# Designing a nanobody against a DUF1064 domain-containing protein

Target, a DUF1064 domain-containing protein from Eubacteriales: MPESEKRYYRDVILPKVACGLVVKVQEQIVFELLPEKAYCGLKLPKARYKPDFVLTYEDGTVEIVEVKSRFTRRMQRDYIYRRRLFIDLVAEPRGWKFTEWYADKED

Starting nanobody, numbered sequentially along the chain: QVQLQESGGGLVQAGGSLRVSCAASGRSISSLIMAWFRQAPGKEREFLAAMLFGGRIAYGDSVRGRFTISRDYAKNSVDLQLDGLRPEDTAVYYCAAVEVKKPGGTRTFDRYWGQGTQVTVSS

In silico complex, binder last:
């Protein structure tokens, strides 16, 4: 686990667990967004999304958390498309929250 | 598997201080998140303070520096020092412990509660 994700867990998640808000944390969960297919001789790979954390709250609310730096986000050019697909296909229909937490933005 | 026993509640005048204590058995407090809550009649349970792993501490917004959490490994206990008490602090004070389990890469949090200790603040 990257240091920024360890910091999020320690400084944001654990206090929420202590006060009773967060009851489950999942890591390494892969969501399949689009299946593999062929088109005009092209093999199109499946589209997948793996968030850093999936938090389940005591009231049943689910929050998807991405721990990012502005540098890392710019270097992952396909992220904005995978994020949009995930939100449209998975999060929004389920009423799930989606949060980007920027590790290099403390203020 | 974790049992919690609060003690130290009682009647105190406004402006006074009280120390509530929570003794844990079944597990070392070094492997638990230990927390204090309170509940006044007709109100929702309110988070006060927690002792997290590595000696990290979290306080609820409502305490504003009047309450101090501390731990004693020899007694396997966690205390909450209540200073500057007001009638609004009248409540049952509950100890909680959280055990972190990671079955199959999912973190789950088993929570245990004590029976509570009454704190009553008179004017």
């Amino acid at each position: 686990m990257p240091e920024s994700e360890k910091r999020y867990y320690r400084d944001v998640i654990l206090p929420k667990v202590a006060c009773g808000l967060v009851v489950k944390v999942q890591e390494q969960i892969v969501f399949e967004l689009l299946p593999e297919k062929a088109y005009c001789g092209l093999k199109l790979p499946k589209a997948r999304y793996k968030p850093d954390f999936v938090l389940t709250y005591e009231d049943g609310t689910v929050e998807i958390v991405e721990v990012k730096s502005r540098f890392t986000r710019r270097m992952q050019r396909d992220y904005i498309y995978r994020r949009r697909l995930f939100i449209d296909l998975v999060a929004e229909p389920r009423g799930w929250k989606f949060t980007e937490w920027y590790a290099d933005k403390e203020d | 598997q974790v049992q919690l026993q609060e003690s130290g509640g009682g009647l105190v005048q406004a402006g006074g201080s009280l120390r509530v204590s929570c003794a844990a058995s079944g597990r070392s407090i070094s492997s638990l998140i230990m927390a204090w809550f309170r509940q006044a009649p007709g109100k929702e349970r309110e988070f006060l303070a927690a002792m997290l792993f590595g000696g990290r501490i979290a306080y609820g917004d409502s305490v504003r520096g009047r309450f101090t959490i501390s731990r004693d490994y020899a007694k396997n206990s966690v205390d909450l020092q209540l200073d500057g008490l007001r009638p609004e602090d009248t409540a049952v004070y509950y100890c909680a412990a959280v055990e972190v389990k990671k079955p199959g890469g999912t973190r789950t949090f088993d929570r245990y509660w004590g029976q509570g200790t009454q704190v009553t603040v008179s004017s």

All structures, and all verdicts on whether binding rises, falls or holds, are computed rather than measured.

## Candidate 1

Should changing the binder's Arg107 to Tyr and Arg111 to Phe, both in CDR3, weaken binding?

No, predicted binding improves, making this the current lead. Position 107 gives up a salt bridge to target Glu27 and a hydrogen bond to target Tyr9, but its ring lies against both and keeps the backbone pairing with target Val25. Phe111 only grazes target Val17 and Ala18, whose backbone the arginine bonded. Either substitution could be responsible.

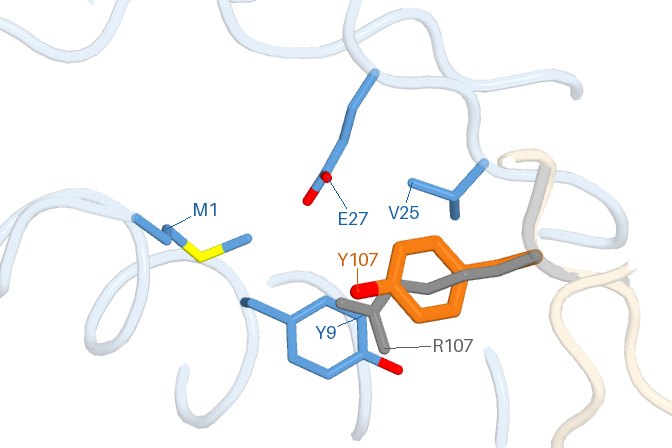
Arg107 to Tyr near target Tyr9, Val25 and Glu27, with the old side chain gray, the new one orange and target residues blue. The close-ups each come from a single predicted structure, whose polar contacts are dashed; the discussion ignores those that don't recur across predictions.

## Candidate 2

Do Leu52 to Phe in CDR2, Tyr107 to Phe and Phe111 to Tyr loosen the binder's hold?

Yes, the predicted hold is much reduced. Phe52 spreads from target Pro15 onto Leu14 and Ala18, while binder Ile33 and Phe53 lose their contacts there, suggesting crowding. Phe107 keeps the tyrosine's contacts, and Tyr111 bonds to the backbone of target Val17.

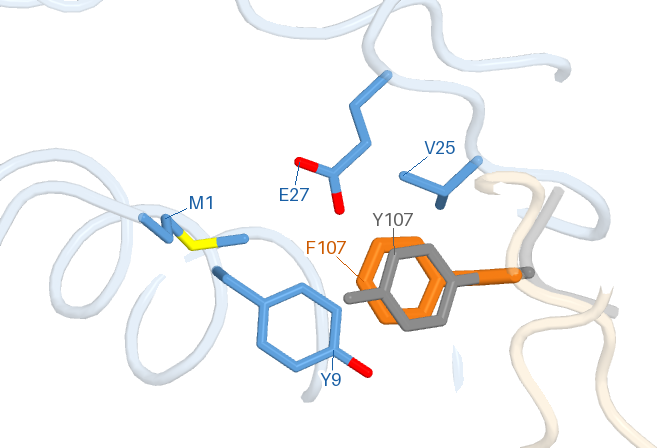
Tyr107 to Phe beside target Tyr9, Val25 and Glu27.

## Candidate 3

With Phe53 to Thr in CDR2 and Tyr107 to Arg, is the binder stronger or weaker than the current lead?

Weaker, by prediction. Arg107 recovers its original polar contacts, but binder Lys102 loses its salt bridge to target Glu27. The small Thr53 hardly reaches target Leu14, so lost hydrophobic cover may contribute.

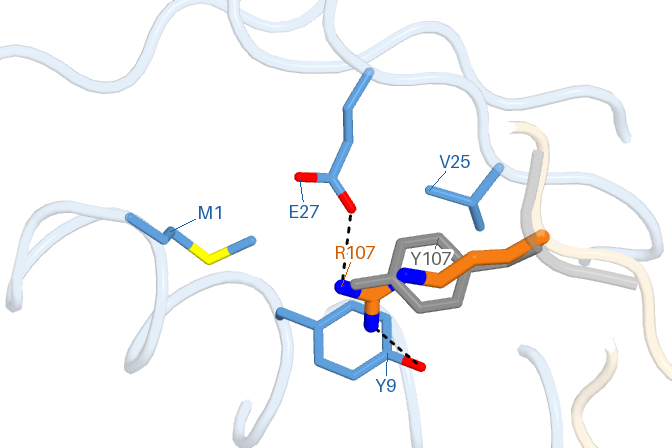
Tyr107 to Arg with target Tyr9, Val25 and Glu27.

## Candidate 4

Do Ala50 to Glu in CDR2 and Phe111 to Tyr improve the nanobody's binding?

No, predicted binding declines sharply. Where alanine just brushed target Ala18, glutamate presses against Pro15 and Ala18, and the binder's framework Phe47 loses contact with the latter. Placing a charge on this nonpolar patch is probably costly, though Tyr111, again bonded to target Val17, may share the blame.

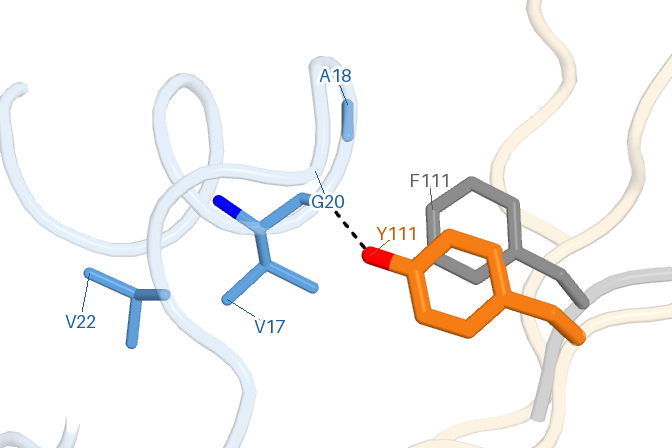
Phe111 to Tyr near target Val17, Ala18 and Gly20.

## Candidate 5

True or false: Ala35 to Phe in CDR1 and Leu52 to Val would boost the binder's affinity.

False; predicted affinity drops steeply, and no reliable complex emerges. In the current lead, Ala35 sits just within reach of target Ala18, and Leu52 rests on target Pro15. A ring may not fit the first site, and valine may be too short for the second.

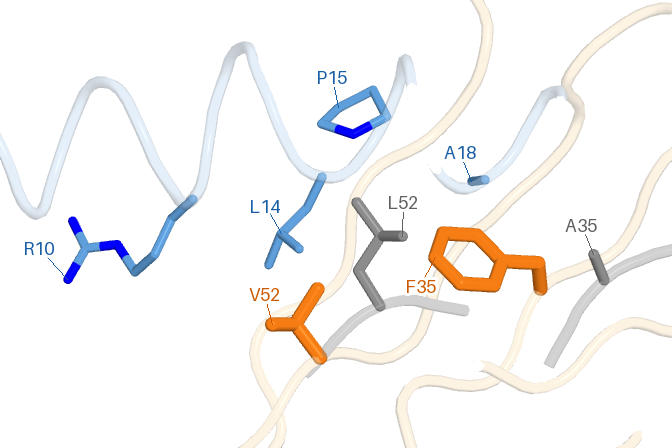
Leu52 to Val and Ala35 to Phe, with target Leu14, Pro15 and Ala18.

## Candidate 6

Should a binder with Ile33 to Tyr in CDR1, Phe53 to Tyr and Tyr107 to Phe fare worse than the current lead?

Yes, it is predicted to bind far worse, and its placement is uncertain. Ile33 and Phe53 previously covered target Ala18 and Leu14. Larger, hydroxyl-bearing side chains may suit that hydrophobic surface poorly, but no new contacts are available to check this.

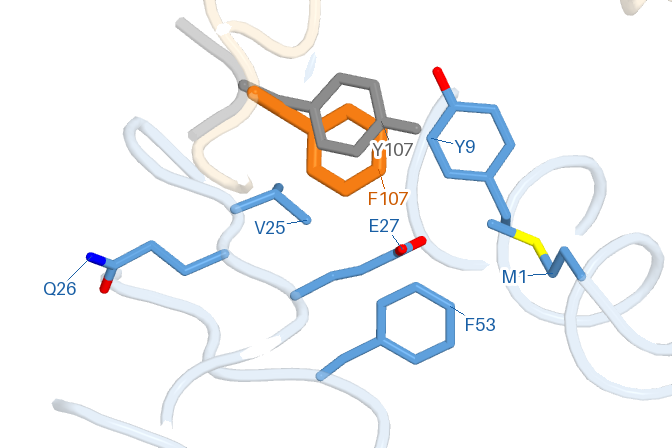
Tyr107 to Phe among target Tyr9, Val25 and Glu27.

## Candidate 7

Do Phe109 to Met in CDR3 and Phe111 to Tyr reduce the binder's grip?

Yes, the modelled grip is far weaker. Phe109 spanned target Val17, Val23, Lys24 and Val25, whereas methionine reaches only Val17 and Val25, suggesting that a broad ring fills this site better. Tyr111 bonds to the target backbone as before, and its share of the loss is unclear.

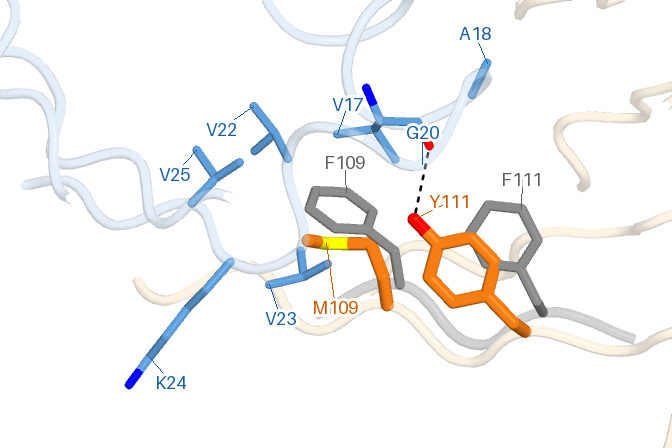
Phe109 to Met and Phe111 to Tyr, near target Val17, Val23, Lys24 and Val25.

## Candidate 8

Do Ala50 to Leu, Leu52 to Val and Phe109 to Ile make a stronger or weaker binder?

A much weaker one is predicted, with no dependable binding arrangement. The substitutions add bulk near target Ala18, shorten the side chain on target Pro15 and remove the ring between target Val17 and Val25. All remain hydrophobic, so shape probably matters too.

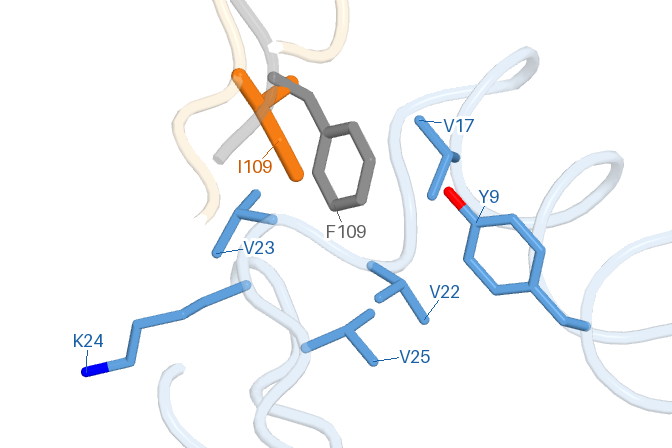
Phe109 to Ile near target Val17, Val23 and Val25, with the variant laid onto the earlier design's pose.

## Candidate 9

Compared with the current lead, is binding improved by the nanobody substitutions Ala58 to Ser in CDR2 and Gly105 to Leu in CDR3?

Yes, predicted binding improves, and both are carried forward. Gly105 only skimmed the target, while Leu105 forms a backbone hydrogen bond with target Glu27 and lies against Gln28 and Ile29. Ser58, like alanine, scarcely meets target Pro15. The extended strand pairing is a plausible cause, although it is not tested alone.

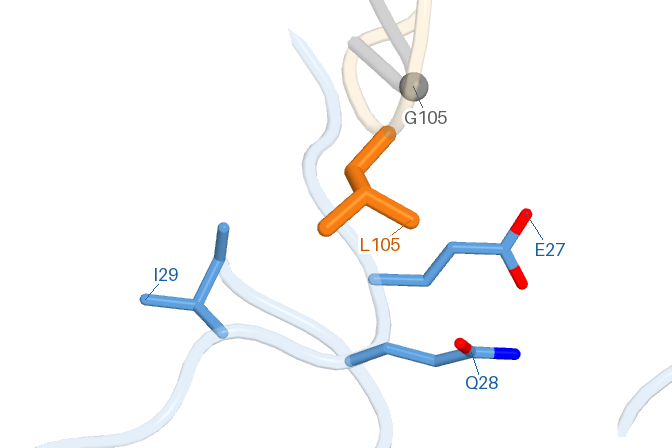
Gly105 to Leu beside target Glu27, Gln28 and Ile29.

## Candidate 10

True or false: the binder gains affinity from Phe53 to Val and Tyr107 to Trp.

False; computed affinity goes down. Tryptophan keeps the tyrosine's contacts and also reaches the target's Met1, Ile13 and Phe53. On the binder, however, Val53 lets go of target Leu14 and Lys102 loses contact with target Glu27. These losses may outweigh the larger ring's reach.

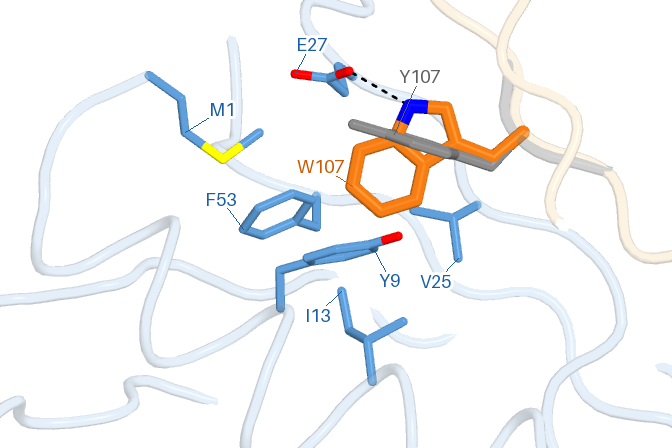
Tyr107 to Trp among the target's Met1, Tyr9, Ile13, Val25, Glu27 and Phe53.

## Candidate 11

Should Pro103 to Arg, Leu105 to Gln and Phe109 to Tyr, all in CDR3, make the nanobody bind worse?

No, it should bind better, and it becomes the current lead. Tyr109 keeps the ring's contacts and adds a hydrogen bond to target Tyr9. Gln105 preserves the strand pairing and adds hydrogen bonds to the backbone of target Glu27 and Gln28. Position 103 makes no lasting contact before or after. The new bonds may explain the gain, but their shares are unknown.

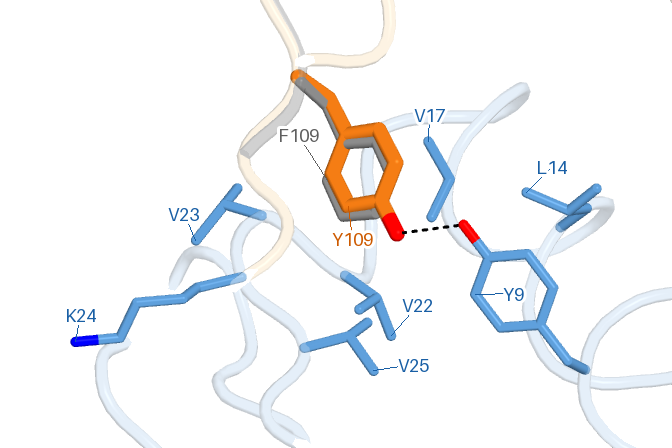
Phe109 to Tyr with target Tyr9, Val17, Val23, Lys24 and Val25.

## Candidate 12

Is the binder's hold reduced by Thr108 to Lys in CDR3 and Phe111 to Leu?

Yes, the predicted hold falls greatly, leaving no trustworthy pose. Thr108 lay against target Lys24, so a lysine here could be repelled. Phe111 touched the target only lightly, and its contacts give little clue to leucine's effect.

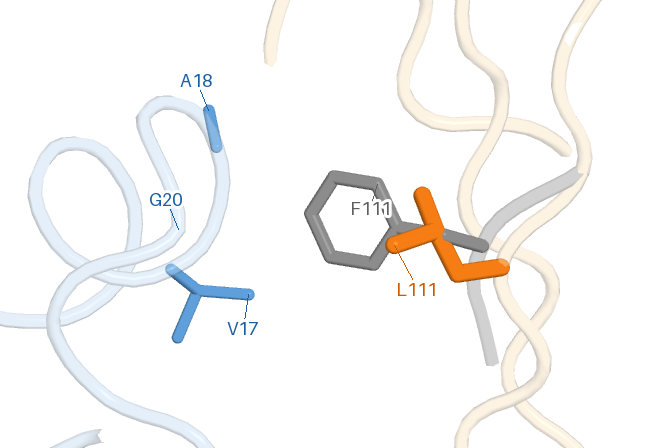
Phe111 to Leu near target Val17, Ala18 and Gly20, with the variant laid onto the earlier design's pose.

## Candidate 13

Is the binder stronger or weaker with Phe53 to Leu and Tyr109 to Lys?

Far weaker, according to the prediction. Lys109 loses the hydrogen bond to target Tyr9 and merely brushes target Val23, while Leu53 has no stable contact with target Leu14. Binder Phe47 also leaves target Ala18. Both rings have gone from hydrophobic sites, and a charge probably sits badly among the target's valines.

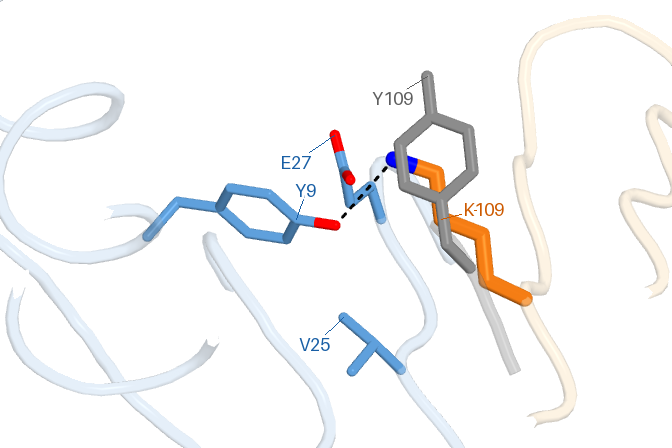
Tyr109 to Lys near target Tyr9, Val25 and Glu27, with the old binder laid onto the new pose.

## Candidate 14

Does binding improve with the CDR3 substitutions Thr106 to Asn, Tyr107 to Phe and Tyr109 to Pro?

No, computed binding declines heavily. Asn106 trades packing against target Lys24 and Gln26 for a hydrogen bond to Gln26, and Phe107 stays paired with target Val25. Pro109 retains only target Val17. Losing the ring there and stiffening the backbone could both disturb CDR3.

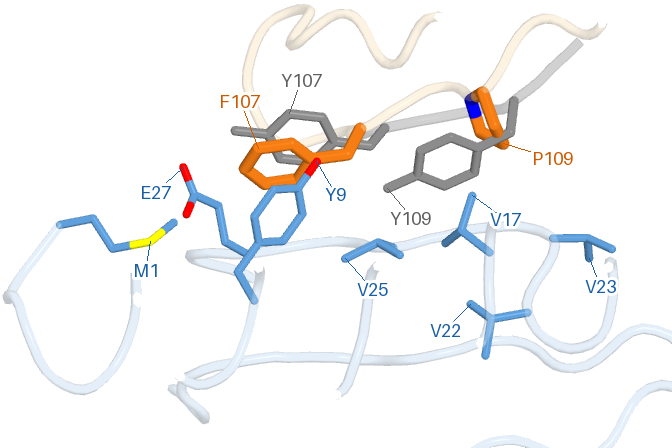
Tyr107 to Phe and Tyr109 to Pro, with target Tyr9, Val17, Val25 and Glu27.

## Candidate 15

True or false: Val98 to Ile, Gln105 to Gly and Phe111 to Arg in CDR3 would raise affinity.

False; predicted affinity stays about level, and the current lead stands. Ile98, like valine, remains marginal near target Val17. Gly105 loses glutamine's side-chain contacts yet keeps the backbone bond to target Glu27, while Arg111 bonds to the backbone of target Val17. These positions may be tolerant, or the effects may cancel.

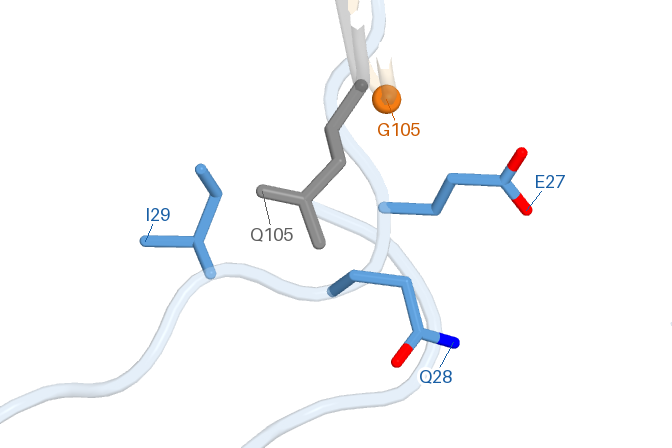
Gln105 to Gly beside target Glu27, Gln28 and Ile29.

## Candidate 16

Should Tyr107 to Asn and Phe111 to Pro leave the binder worse than the current lead?

Yes, predicted binding is far worse. Asn107 holds no consistent contact, losing even the pairing with target Val25, and binder Lys102 loses its salt bridge to target Glu27. Pro111 meets target Val12 instead of the Val17 region, suggesting that the binder has shifted.

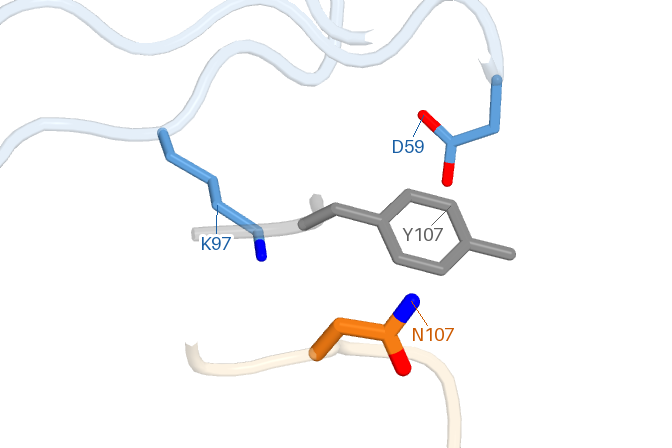
Tyr107 to Asn near target Asp59 and Lys97, with the old binder laid onto the new pose.

## Candidate 17

Do Tyr107 to Leu and Thr108 to Ile weaken the binder's hold?

Yes, the modelled hold is reduced. Leu107 keeps the backbone bond to target Val25 and touches Tyr9, but loses the ring's packing against Val25 and Glu27. Ile108 slips off target Lys24, and the salt bridge from binder Lys102 disappears. Looser packing along the strand is a likely explanation.

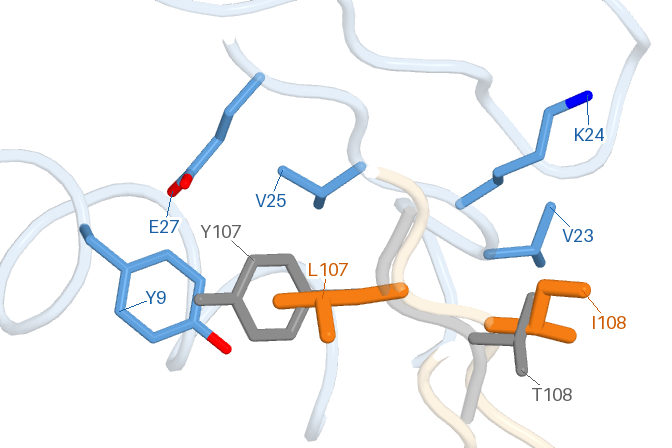
Tyr107 to Leu and Thr108 to Ile, along target Lys24, Val25 and Glu27.

## Candidate 18

Do Arg56 to Lys in CDR2 and Val100 to Ile in CDR3 give a stronger or weaker binder?

Neither; it is predicted to be about on par, so the current lead stays. Lys56 keeps the salt bridge to target Asp11 while dropping arginine's contact with the like-charged target Arg10. Ile100, like valine, only grazes the target near Tyr9. Either positive side chain seems adequate at 56.

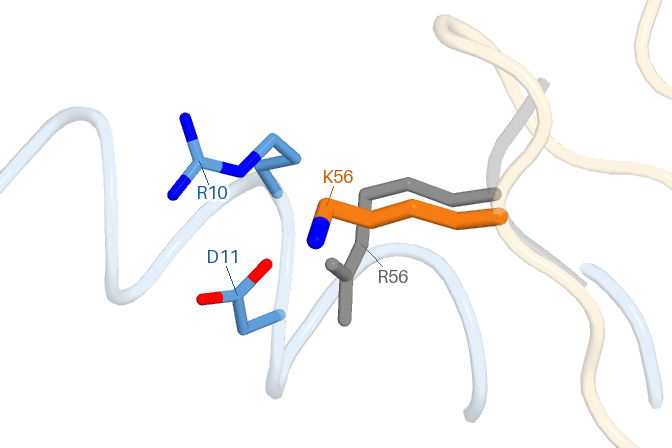
Arg56 to Lys beside target Arg10 and Asp11.

## The final design

Candidate 11 is the best overall, with a confidently modelled interface and far better predicted binding than the start. It carries Ala58 to Ser, Pro103 to Arg, Gly105 to Gln, Arg107 to Tyr, Phe109 to Tyr and Arg111 to Phe.

Final sequence: QVQLQESGGGLVQAGGSLRVSCAASGRSISSLIMAWFRQAPGKEREFLAAMLFGGRISYGDSVRGRFTISRDYAKNSVDLQLDGLRPEDTAVYYCAAVEVKKRGQTYTYDFYWGQGTQVTVSS

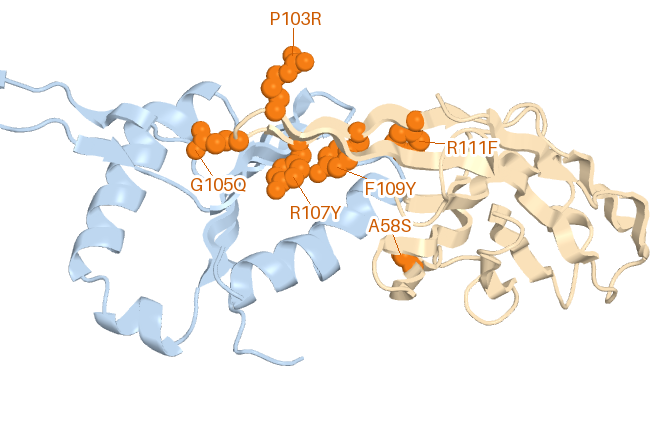
The whole final complex, with the target pale blue, the binder pale orange and side chains that differ from the start as orange spheres.

## What this target wants

Along the target strand from Val23 to Glu27, the predictions favor CDR3 backbone pairing at binder positions 105 and 107, with tyrosine rings at 107 and 109. Gln105 adds hydrogen bonds, Thr106 and Thr108 lie against target Lys24, and Lys102 balances target Glu27.

On the target helix from Leu14 to Cys19, they favor close hydrophobic cover from binder Ile33, Phe37, Phe47, Leu52 and Phe53, with alanine kept at 35 and 50. Binder position 56 suits arginine or lysine facing target Asp11.

They disfavor added bulk or charge near target Ala18, replacing binder Leu52 or Phe53, removing the rings at 107 or 109, and lysine at 108. At 111, phenylalanine and arginine appear acceptable, while tyrosine, leucine and proline occur only in much weaker predicted binders. Every candidate combines substitutions, so these preferences remain inferences.